The target was the bacterial thiamine biosynthesis protein ThiS.

Target sequence: MTIQLNGERYEVSESLTVEALLARLEIDGRRVAVELNELVVKKAAYADTVVRDGDAVEVVNFVGGG

Starting antibody Fv: VH: EVQLQQSGPELVKPGASVKISCKASGYTFRHHAINWVKQSHGKSLEWIGNILPLIDEISYNQKFKGKATLTVDKSSTTAYMELRSLTSEDSAVYYCTRYDVVYPEDVYWGQGTTLTVSS VL: DIVMTQSHKFMSTSVGDRVSITCKASQDGNYKIAWYQQKPGQSPKLLIYSTSNRHTGVPDRFTGSGSGTDFTFTISSVQAEDLAVYYCQQLSYDPLTFGGGTKLEIK

The two are predicted to dock like this:
Amino acid sequence: MTIQLNGERYEVSESLTVEALLARLEIDGRRVAVELNELVVKKAAYADTVVRDGDAVEVVNFVGGG
Amino acid sequence: EVQLQQSGPELVKPGASVKISCKASGYTFRHHAINWVKQSHGKSLEWIGNILPLIDEISYNQKFKGKATLTVDKSSTTAYMELRSLTSEDSAVYYCTRYDVVYPEDVYWGQGTTLTVSS
Amino acid sequence: DIVMTQSHKFMSTSVGDRVSITCKASQDGNYKIAWYQQKPGQSPKLLIYSTSNRHTGVPDRFTGSGSGTDFTFTISSVQAEDLAVYYCQQLSYDPLTFGGGTKLEIK
């Protein structure tokens, strides 16, 4: 499937959770904010929120907040 | 094209406050944290903190808590840093900068703002 | 805080020489390292990201390497225009700390 990841085309073999996407990108989920289709995904929802074909995902690192 | 345009140089007295602006253009402002960096003359770069407009989250380097205050105005796509209780040790060039965790090659720096604190 | 130590504040070299600048983290971790070049009166310019990747348009003579706590930035054949201060920065742990800088001088 194909998604838009920070404005760029990104291909994965199957749908995955936000948590799994961040792990695949080697991104610490505690240090980012995620927007899926223009809606903020709370950190508590990363494991339960599925990214699907054609979705737009923005992953933003705010370096800090411990 | 992505641009970070900072406000002009400041000459201020000890004890005053100053607010430095960083006008962002060429990208979706809410999606990227603005970081602030201090460079004192003859010294290295120090990370001050950042602010993420998407969720209004602010992180400070502990060294700069109480000295710096970070804000954004989303409608004008402008980030601000206020420095209070100025001393000669605050004299430096200050940069705003933008990093991307997914595309770490996408790094942008403002042109810098020179702050001179002089009696 | 992670302290990034560049062991040499100054290095003297000649055009055509190979030079290596080191950057050491104060504790173990999984680091992503950026290397910047800063010329007088300019903002820092990204040369290397994610430890070993050249930024677009950066000449082949600039390379980055390392793992663990030890990182190296190498200029394989120094050119006159490489006179600058070089900084490392770790982008993995708050606060995001810079090395102290290494000024490269051409003799």

All structures here were predicted, and every statement about binding rests on computation from those models, not on measurement.

The first trial put aspartate in place of H:Leu52 (H: and L: mark the antibody's heavy and light chains, target residues have no prefix, and each chain is numbered sequentially). This CDR-H2 leucine had rested against Val60 and Phe62. In silico, the mutation raised affinity greatly, and the variant became the working design. The aspartate still met Phe62, while nearby H:Leu54 gained contact with Ala33 and Val60. A less bulky residue may have let the loop settle better against this hydrophobic surface.

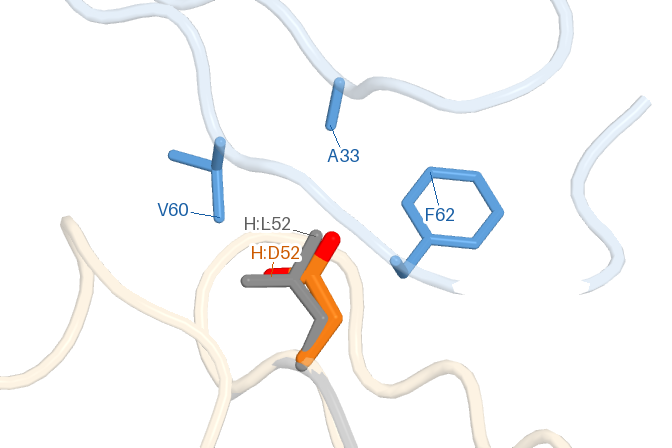
Aspartate in place of H:Leu52, with the old side chain gray, the new one orange, and target Ala33, Val60 and Phe62 blue. Here and below, any dashes link polar atoms that lie close in one sampled model; only those that persist from model to model count as bonds in the text.

The second trial put glycine in place of H:Ala33, a CDR-H1 residue that had only grazed Val60 and Asn61. What this produced was essentially unaltered predicted binding, and the alanine stayed. Glycine brushed Val60, while H:Ser59 and L:Asp94 picked up contact with Gly64. The methyl group apparently contributed little at this stage.

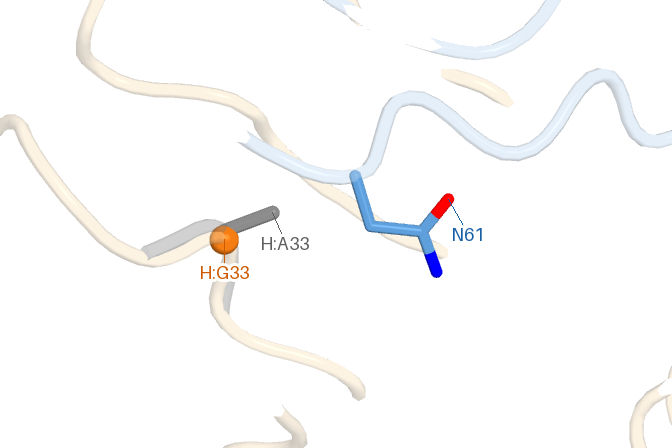
Glycine in place of H:Ala33, beside target Asn61.

The third trial put arginine in place of H:Asp106 in CDR-H3, where the aspartate had made no lasting contact with the target. With this modification, computed affinity rose, and the arginine was carried forward. It lay against Glu8, formed a salt bridge with it and hydrogen-bonded to the Asn6 backbone, although H:Glu57 lost contact with Phe62. A long, positive side chain probably suited the neighborhood of Glu8 better than a short one of like charge to the glutamate.

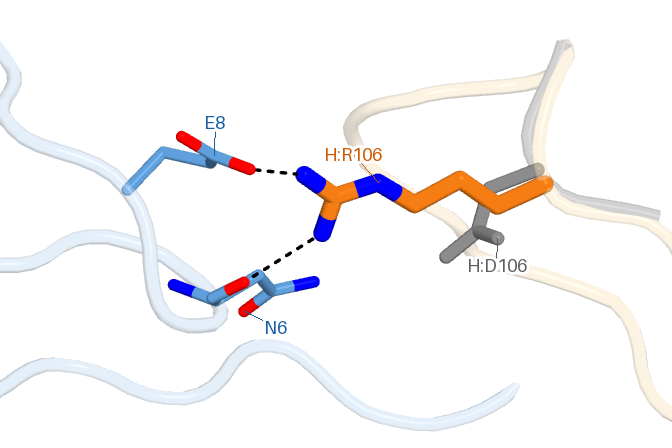
Arginine in place of H:Asp106, with target Asn6 and Glu8.

The fourth trial combined tyrosine in place of H:Arg106 with glutamine in place of L:Ser92 in CDR-L3. The arginine had engaged Asn6 and Glu8, and the serine's backbone had hydrogen-bonded to Arg31. As a result of the pair, little predicted affinity was gained or lost, and neither mutation was kept. Tyrosine rested on Glu8 and hydrogen-bonded to it, glutamine preserved the backbone bond, and contacts formed between H:Glu57 and Phe62 and between H:Val102 and Leu25. These may together have offset the lost salt bridge, though the two mutations' effects could not be separated.

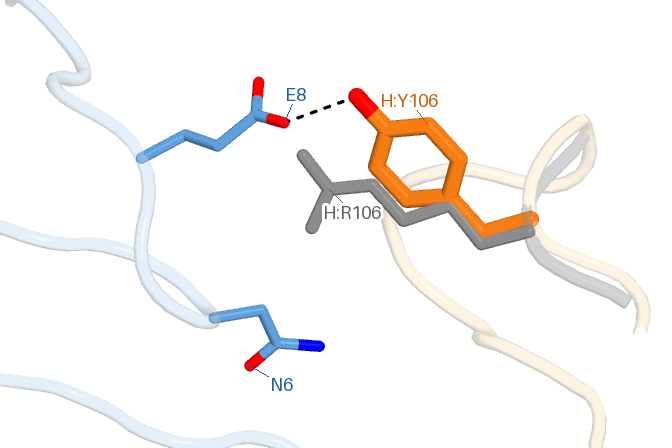
Tyrosine in place of H:Arg106, with target Asn6 and Glu8.

The fifth trial put tyrosine in place of H:Leu54, which had extended from CDR-H2 onto Ala33, Glu35, Val40 and Val60. Following this mutation, the modelled complex showed severely impaired binding, so the leucine remained. Tyrosine kept only Glu35 and Val40. Despite new contacts from H:His31 and H:Tyr103, H:Ile55 left Ala33, and both H:Trp47 and L:Asp94 left Val63. The ring was probably too large for the site and shifted the wider interface.

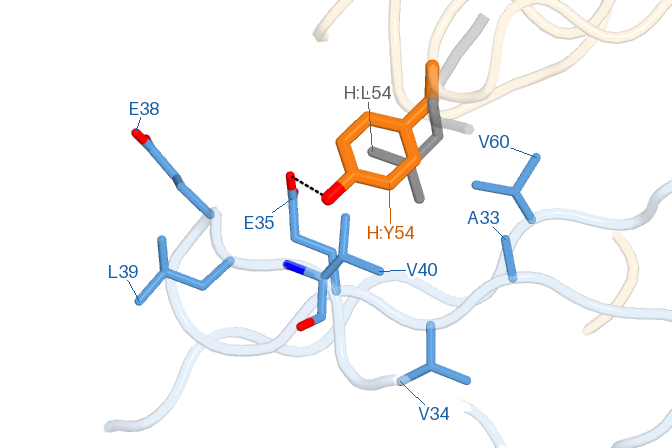
Tyrosine in place of H:Leu54, among target residues including Ala33, Glu35, Val40 and Val60.

The sixth trial put tyrosine in place of H:His32 in CDR-H1 and asparagine in place of H:Ser59 in CDR-H2. The histidine had skimmed Val60, and the serine had lightly touched Val63, Gly64 and Gly65. In silico, the pair raised affinity, and both joined the working design. Asparagine lay against Val63 and hydrogen-bonded to its backbone, whereas tyrosine only brushed Asn6 and Val60. An amide reaching the backbone of the target's tail offered a plausible explanation, but neither mutation was tested alone.

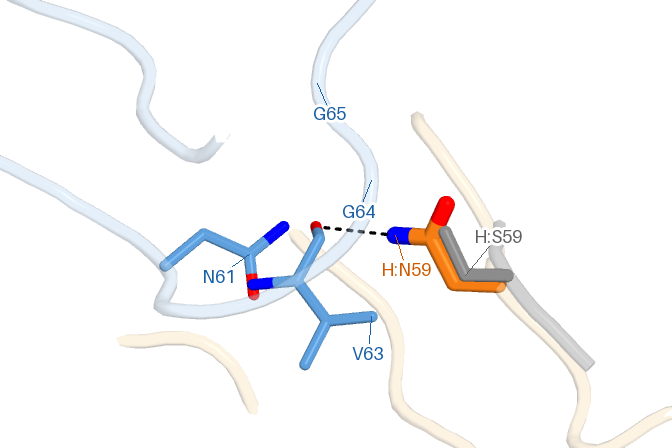
Asparagine in place of H:Ser59, with target Asn61, Val63, Gly64 and Gly65.

The seventh trial put tyrosine in place of H:Asn50, a CDR-H2 residue then hydrogen-bonded to Asn61. What the mutation produced was weaker predicted binding, and it was dropped. The ring met Phe62 and Val63, but the bond to Asn61 disappeared, as did the bond from H:Asn59 to the Val63 backbone. H:Ala33 also lost Asn61, and H:Trp47 lost Val63. The added bulk seemed to disturb the tail's fit by more than the new hydrophobic contact could repay.

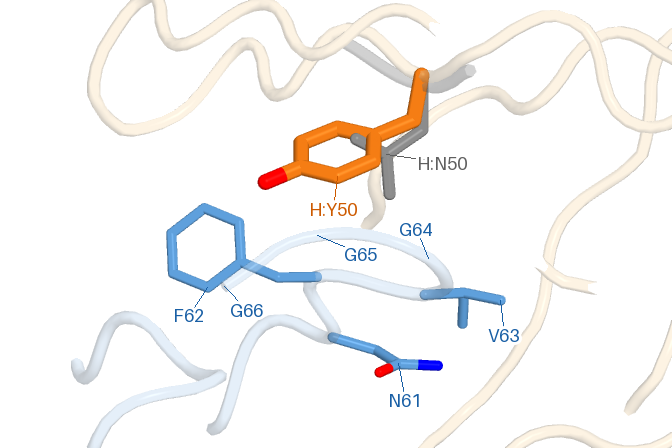
Tyrosine in place of H:Asn50, alongside the target's tail from Asn61 to Gly66.

The eighth trial put leucine back in place of H:Asp52 and histidine in place of H:Glu57, both in CDR-H2. By then the aspartate only grazed Ala33, Val60 and Asn61, and the glutamate only grazed Asn61 and Val63 to Gly65. With the binder so modified, computed affinity fell, and both acidic residues stayed. Leucine regained Val60 and Phe62, and the histidine, H:Ile55 and H:Asn59 also engaged Phe62, but H:Ala33 and H:Asn50 let go of Asn61. Gathering CDR-H2 around Phe62 may have favored a poorer arrangement of the tail. This agreed with the first trial, although the histidine's share was unknown.

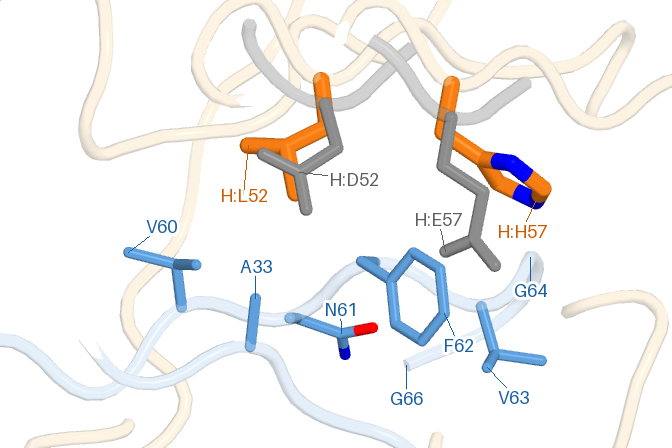
Leucine in place of H:Asp52 and histidine in place of H:Glu57, with target residues including Ala33 and Val60 to Gly64.

The ninth trial put leucine in place of H:Arg106, the partner of Glu8 and the Asn6 backbone. As a result, predicted affinity was lost, and the working design kept arginine. Leucine found no stable contact, and a new salt bridge between L:Lys32 and Glu26 evidently did not compensate. Taken with the aspartate and tyrosine variants, this suggested that the position rewarded a side chain able to reach Glu8 and donate a hydrogen bond.

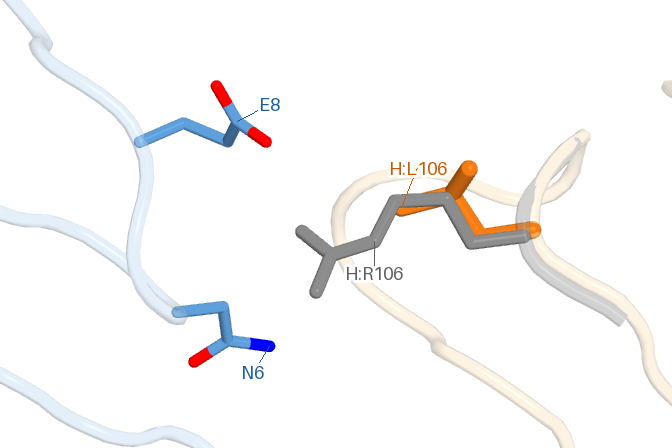
Leucine in place of H:Arg106, with target Asn6 and Glu8.

The tenth trial put aspartate in place of H:Arg30, which had formed a salt bridge from CDR-H1 to Glu35. Following the mutation, the complex showed much poorer modelled binding, and the arginine was retained. Aspartate made only glancing contact with Val60, and H:Val101 lost its hold on that residue. The reversal removed the salt bridge and probably added repulsion from the acidic patch of Glu35 and Glu38.

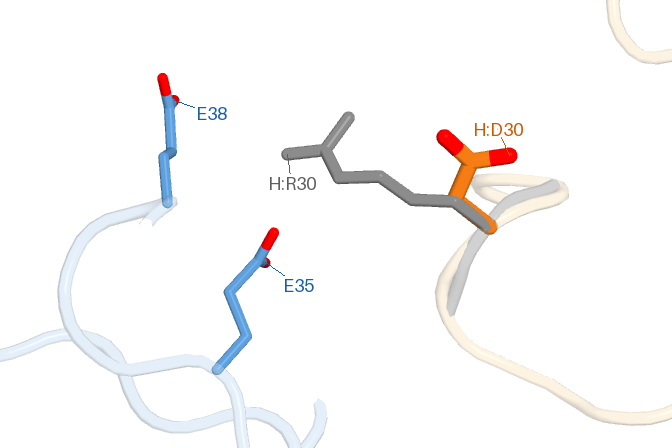
Aspartate in place of H:Arg30, with target Glu35 and Glu38.

The eleventh trial put leucine in place of H:Val102, a CDR-H3 residue nestled among Leu5, Asn6, Leu25 and Val59. In silico, this lowered affinity sharply, so valine stayed. Leucine kept all those neighbors and added Ile27, but H:Val101 came away from Val60 and Phe62, and H:Ala33 from Asn61. The longer side chain likely overfilled the pocket and lifted the adjacent part of the loop.

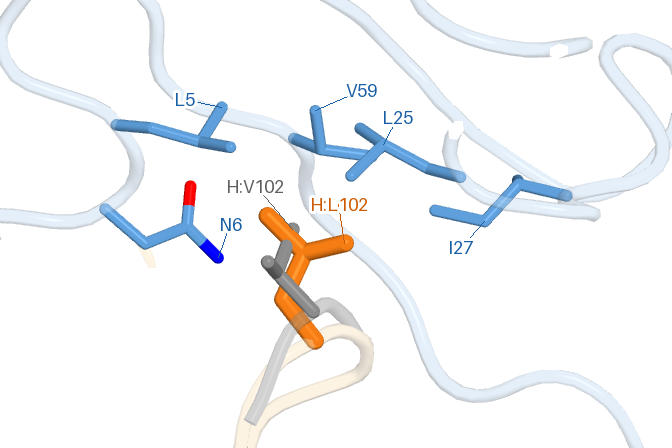
Leucine in place of H:Val102, among target Leu5, Asn6, Leu25, Ile27 and Val59.

The twelfth trial paired leucine in place of H:Tyr32 with serine in place of L:Asp94. The tyrosine had brushed Asn6 and Val60, while the CDR-L3 aspartate had formed a salt bridge with Arg31, rested on Val63 and hydrogen-bonded to the Gly64 backbone. What the pair produced was far weaker predicted binding, and it was set aside. Leucine made no consistent contact, and serine kept only Val63. Hydrogen bonds from H:His31 to Glu35 and from H:Asn50 to Asn61 also vanished. Losing the charge opposite Arg31 was a likely cause, but the CDR-H1 mutation could have mattered too.

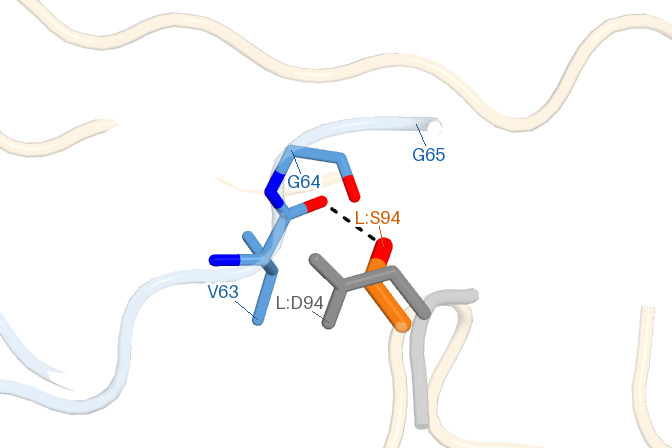
Serine in place of L:Asp94, with the old binder laid onto the new pose beside target Val63, Gly64 and Gly65.

The thirteenth trial put threonine in place of H:Val102 and glycine in place of H:Arg106. The valine had occupied the pocket lined by Leu5, Asn6, Leu25 and Val59, and the arginine had held Asn6 and Glu8. With these CDR-H3 modifications, computed affinity fell steeply, and neither was adopted. The prediction could not place the binder reliably, so no contacts were available to explain the result. A hydroxyl in a hydrophobic pocket, a missing salt bridge and a more flexible loop were all possible causes.

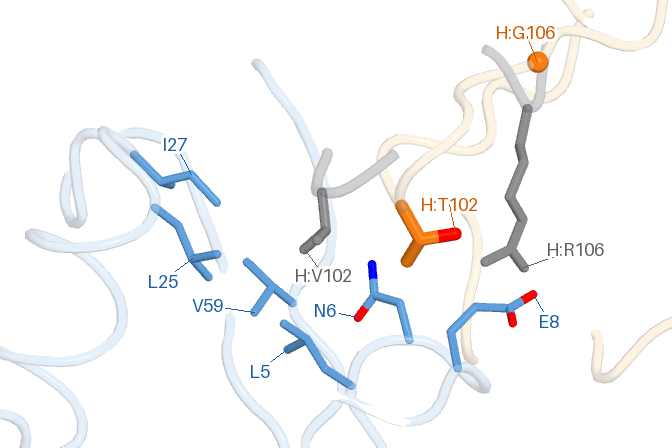
Threonine in place of H:Val102 and glycine in place of H:Arg106, laid onto the earlier design's pose with target Leu5, Asn6, Glu8, Leu25, Ile27 and Val59.

The fourteenth trial put arginine in place of H:Tyr99, a CDR-H3 residue that had lain against Phe62. As a result, affinity was lost in the model, and the tyrosine remained. Arginine merely skimmed Gly65. H:Trp47 lost Val63, H:Asn59 lost its backbone hydrogen bond, and H:Val101 lost Val60. A flexible, charged side chain was presumably a poor substitute for an aromatic surface supporting Phe62.

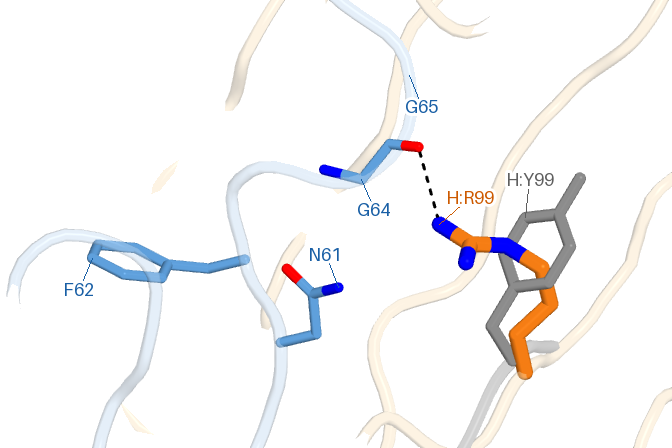
Arginine in place of H:Tyr99, with target Asn61, Phe62, Gly64 and Gly65.

The fifteenth trial put valine in place of L:Leu91 and asparagine in place of L:Asp94, both in CDR-L3. The leucine had touched Phe62 and bonded to Arg31 through its own backbone, and the aspartate had engaged Arg31, Val63 and Gly64. Following these mutations, the complex showed impaired predicted binding, and the working design stood. Valine scarcely reached Arg31, and asparagine simply rested on Gly64. H:Asp52, H:Ile55 and H:Glu57 closed on Phe62, while H:Asn50 and H:Asn59 lost their hydrogen bonds to the tail. Either the shorter side chain or the lost charge might have prompted this rearrangement, which resembled that of the eighth trial.

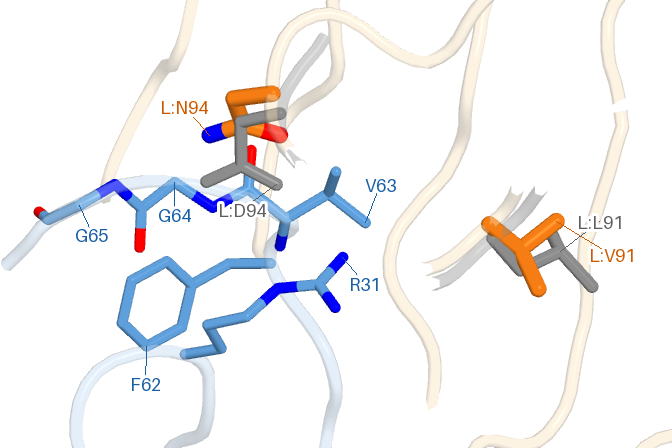
Valine in place of L:Leu91 and asparagine in place of L:Asp94, with target Arg31 and Phe62 to Gly65.

The best design overall was the working design from the sixth trial. It carried tyrosine in place of H:His32, aspartate in place of H:Leu52, asparagine in place of H:Ser59 and arginine in place of H:Asp106. It was predicted to bind far better than the starting antibody, and its interface was modelled with confidence.

Final sequence: VH: EVQLQQSGPELVKPGASVKISCKASGYTFRHYAINWVKQSHGKSLEWIGNIDPLIDEINYNQKFKGKATLTVDKSSTTAYMELRSLTSEDSAVYYCTRYDVVYPERVYWGQGTTLTVSS VL: DIVMTQSHKFMSTSVGDRVSITCKASQDGNYKIAWYQQKPGQSPKLLIYSTSNRHTGVPDRFTGSGSGTDFTFTISSVQAEDLAVYYCQQLSYDPLTFGGGTKLEIK

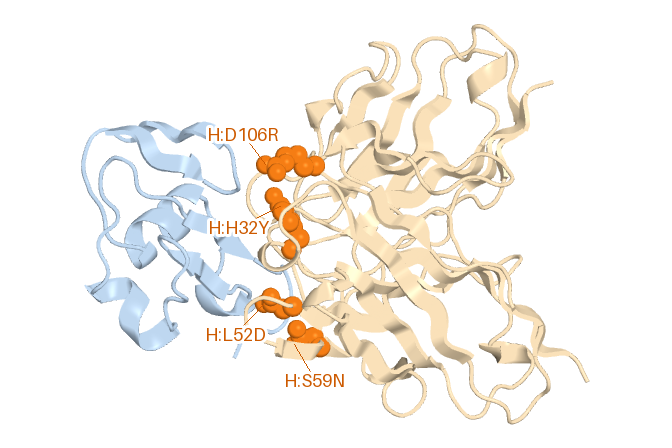
The whole final complex, with the target pale blue, the binder pale orange and the side chains that differ from the start shown as orange spheres.

The predictions favored a closely fitted hydrophobic center with complementary charges around it. In the center, they preferred leucine at H:54 against Val40 and Val60, a compact valine at H:102 among Leu5, Leu25 and Val59, and an aromatic ring at H:99 against Phe62. H:Val101, H:Trp47 and L:Leu96 added to this surface but were never varied. Around it, they favored a positive charge at H:30 for Glu35 and a long hydrogen-bond donor such as arginine at H:106 for Glu8. Aspartate at L:94 opposite Arg31 and leucine at L:91 beside Phe62 also appeared useful, on the evidence of paired mutations only.

Along the target's tail, the models favored small polar residues: aspartate at H:52, asparagine at H:50 for Asn61 and, in combination with H:Tyr32, asparagine at H:59 for the Val63 backbone. They disfavored extra bulk at H:50, H:54 and H:102, the removal or reversal of paired charges without a replacement interaction, and arrangements that gained contact with Phe62 at the expense of Asn61. Added contacts at a mutated residue did not improve predicted binding when its neighbors lost their fit.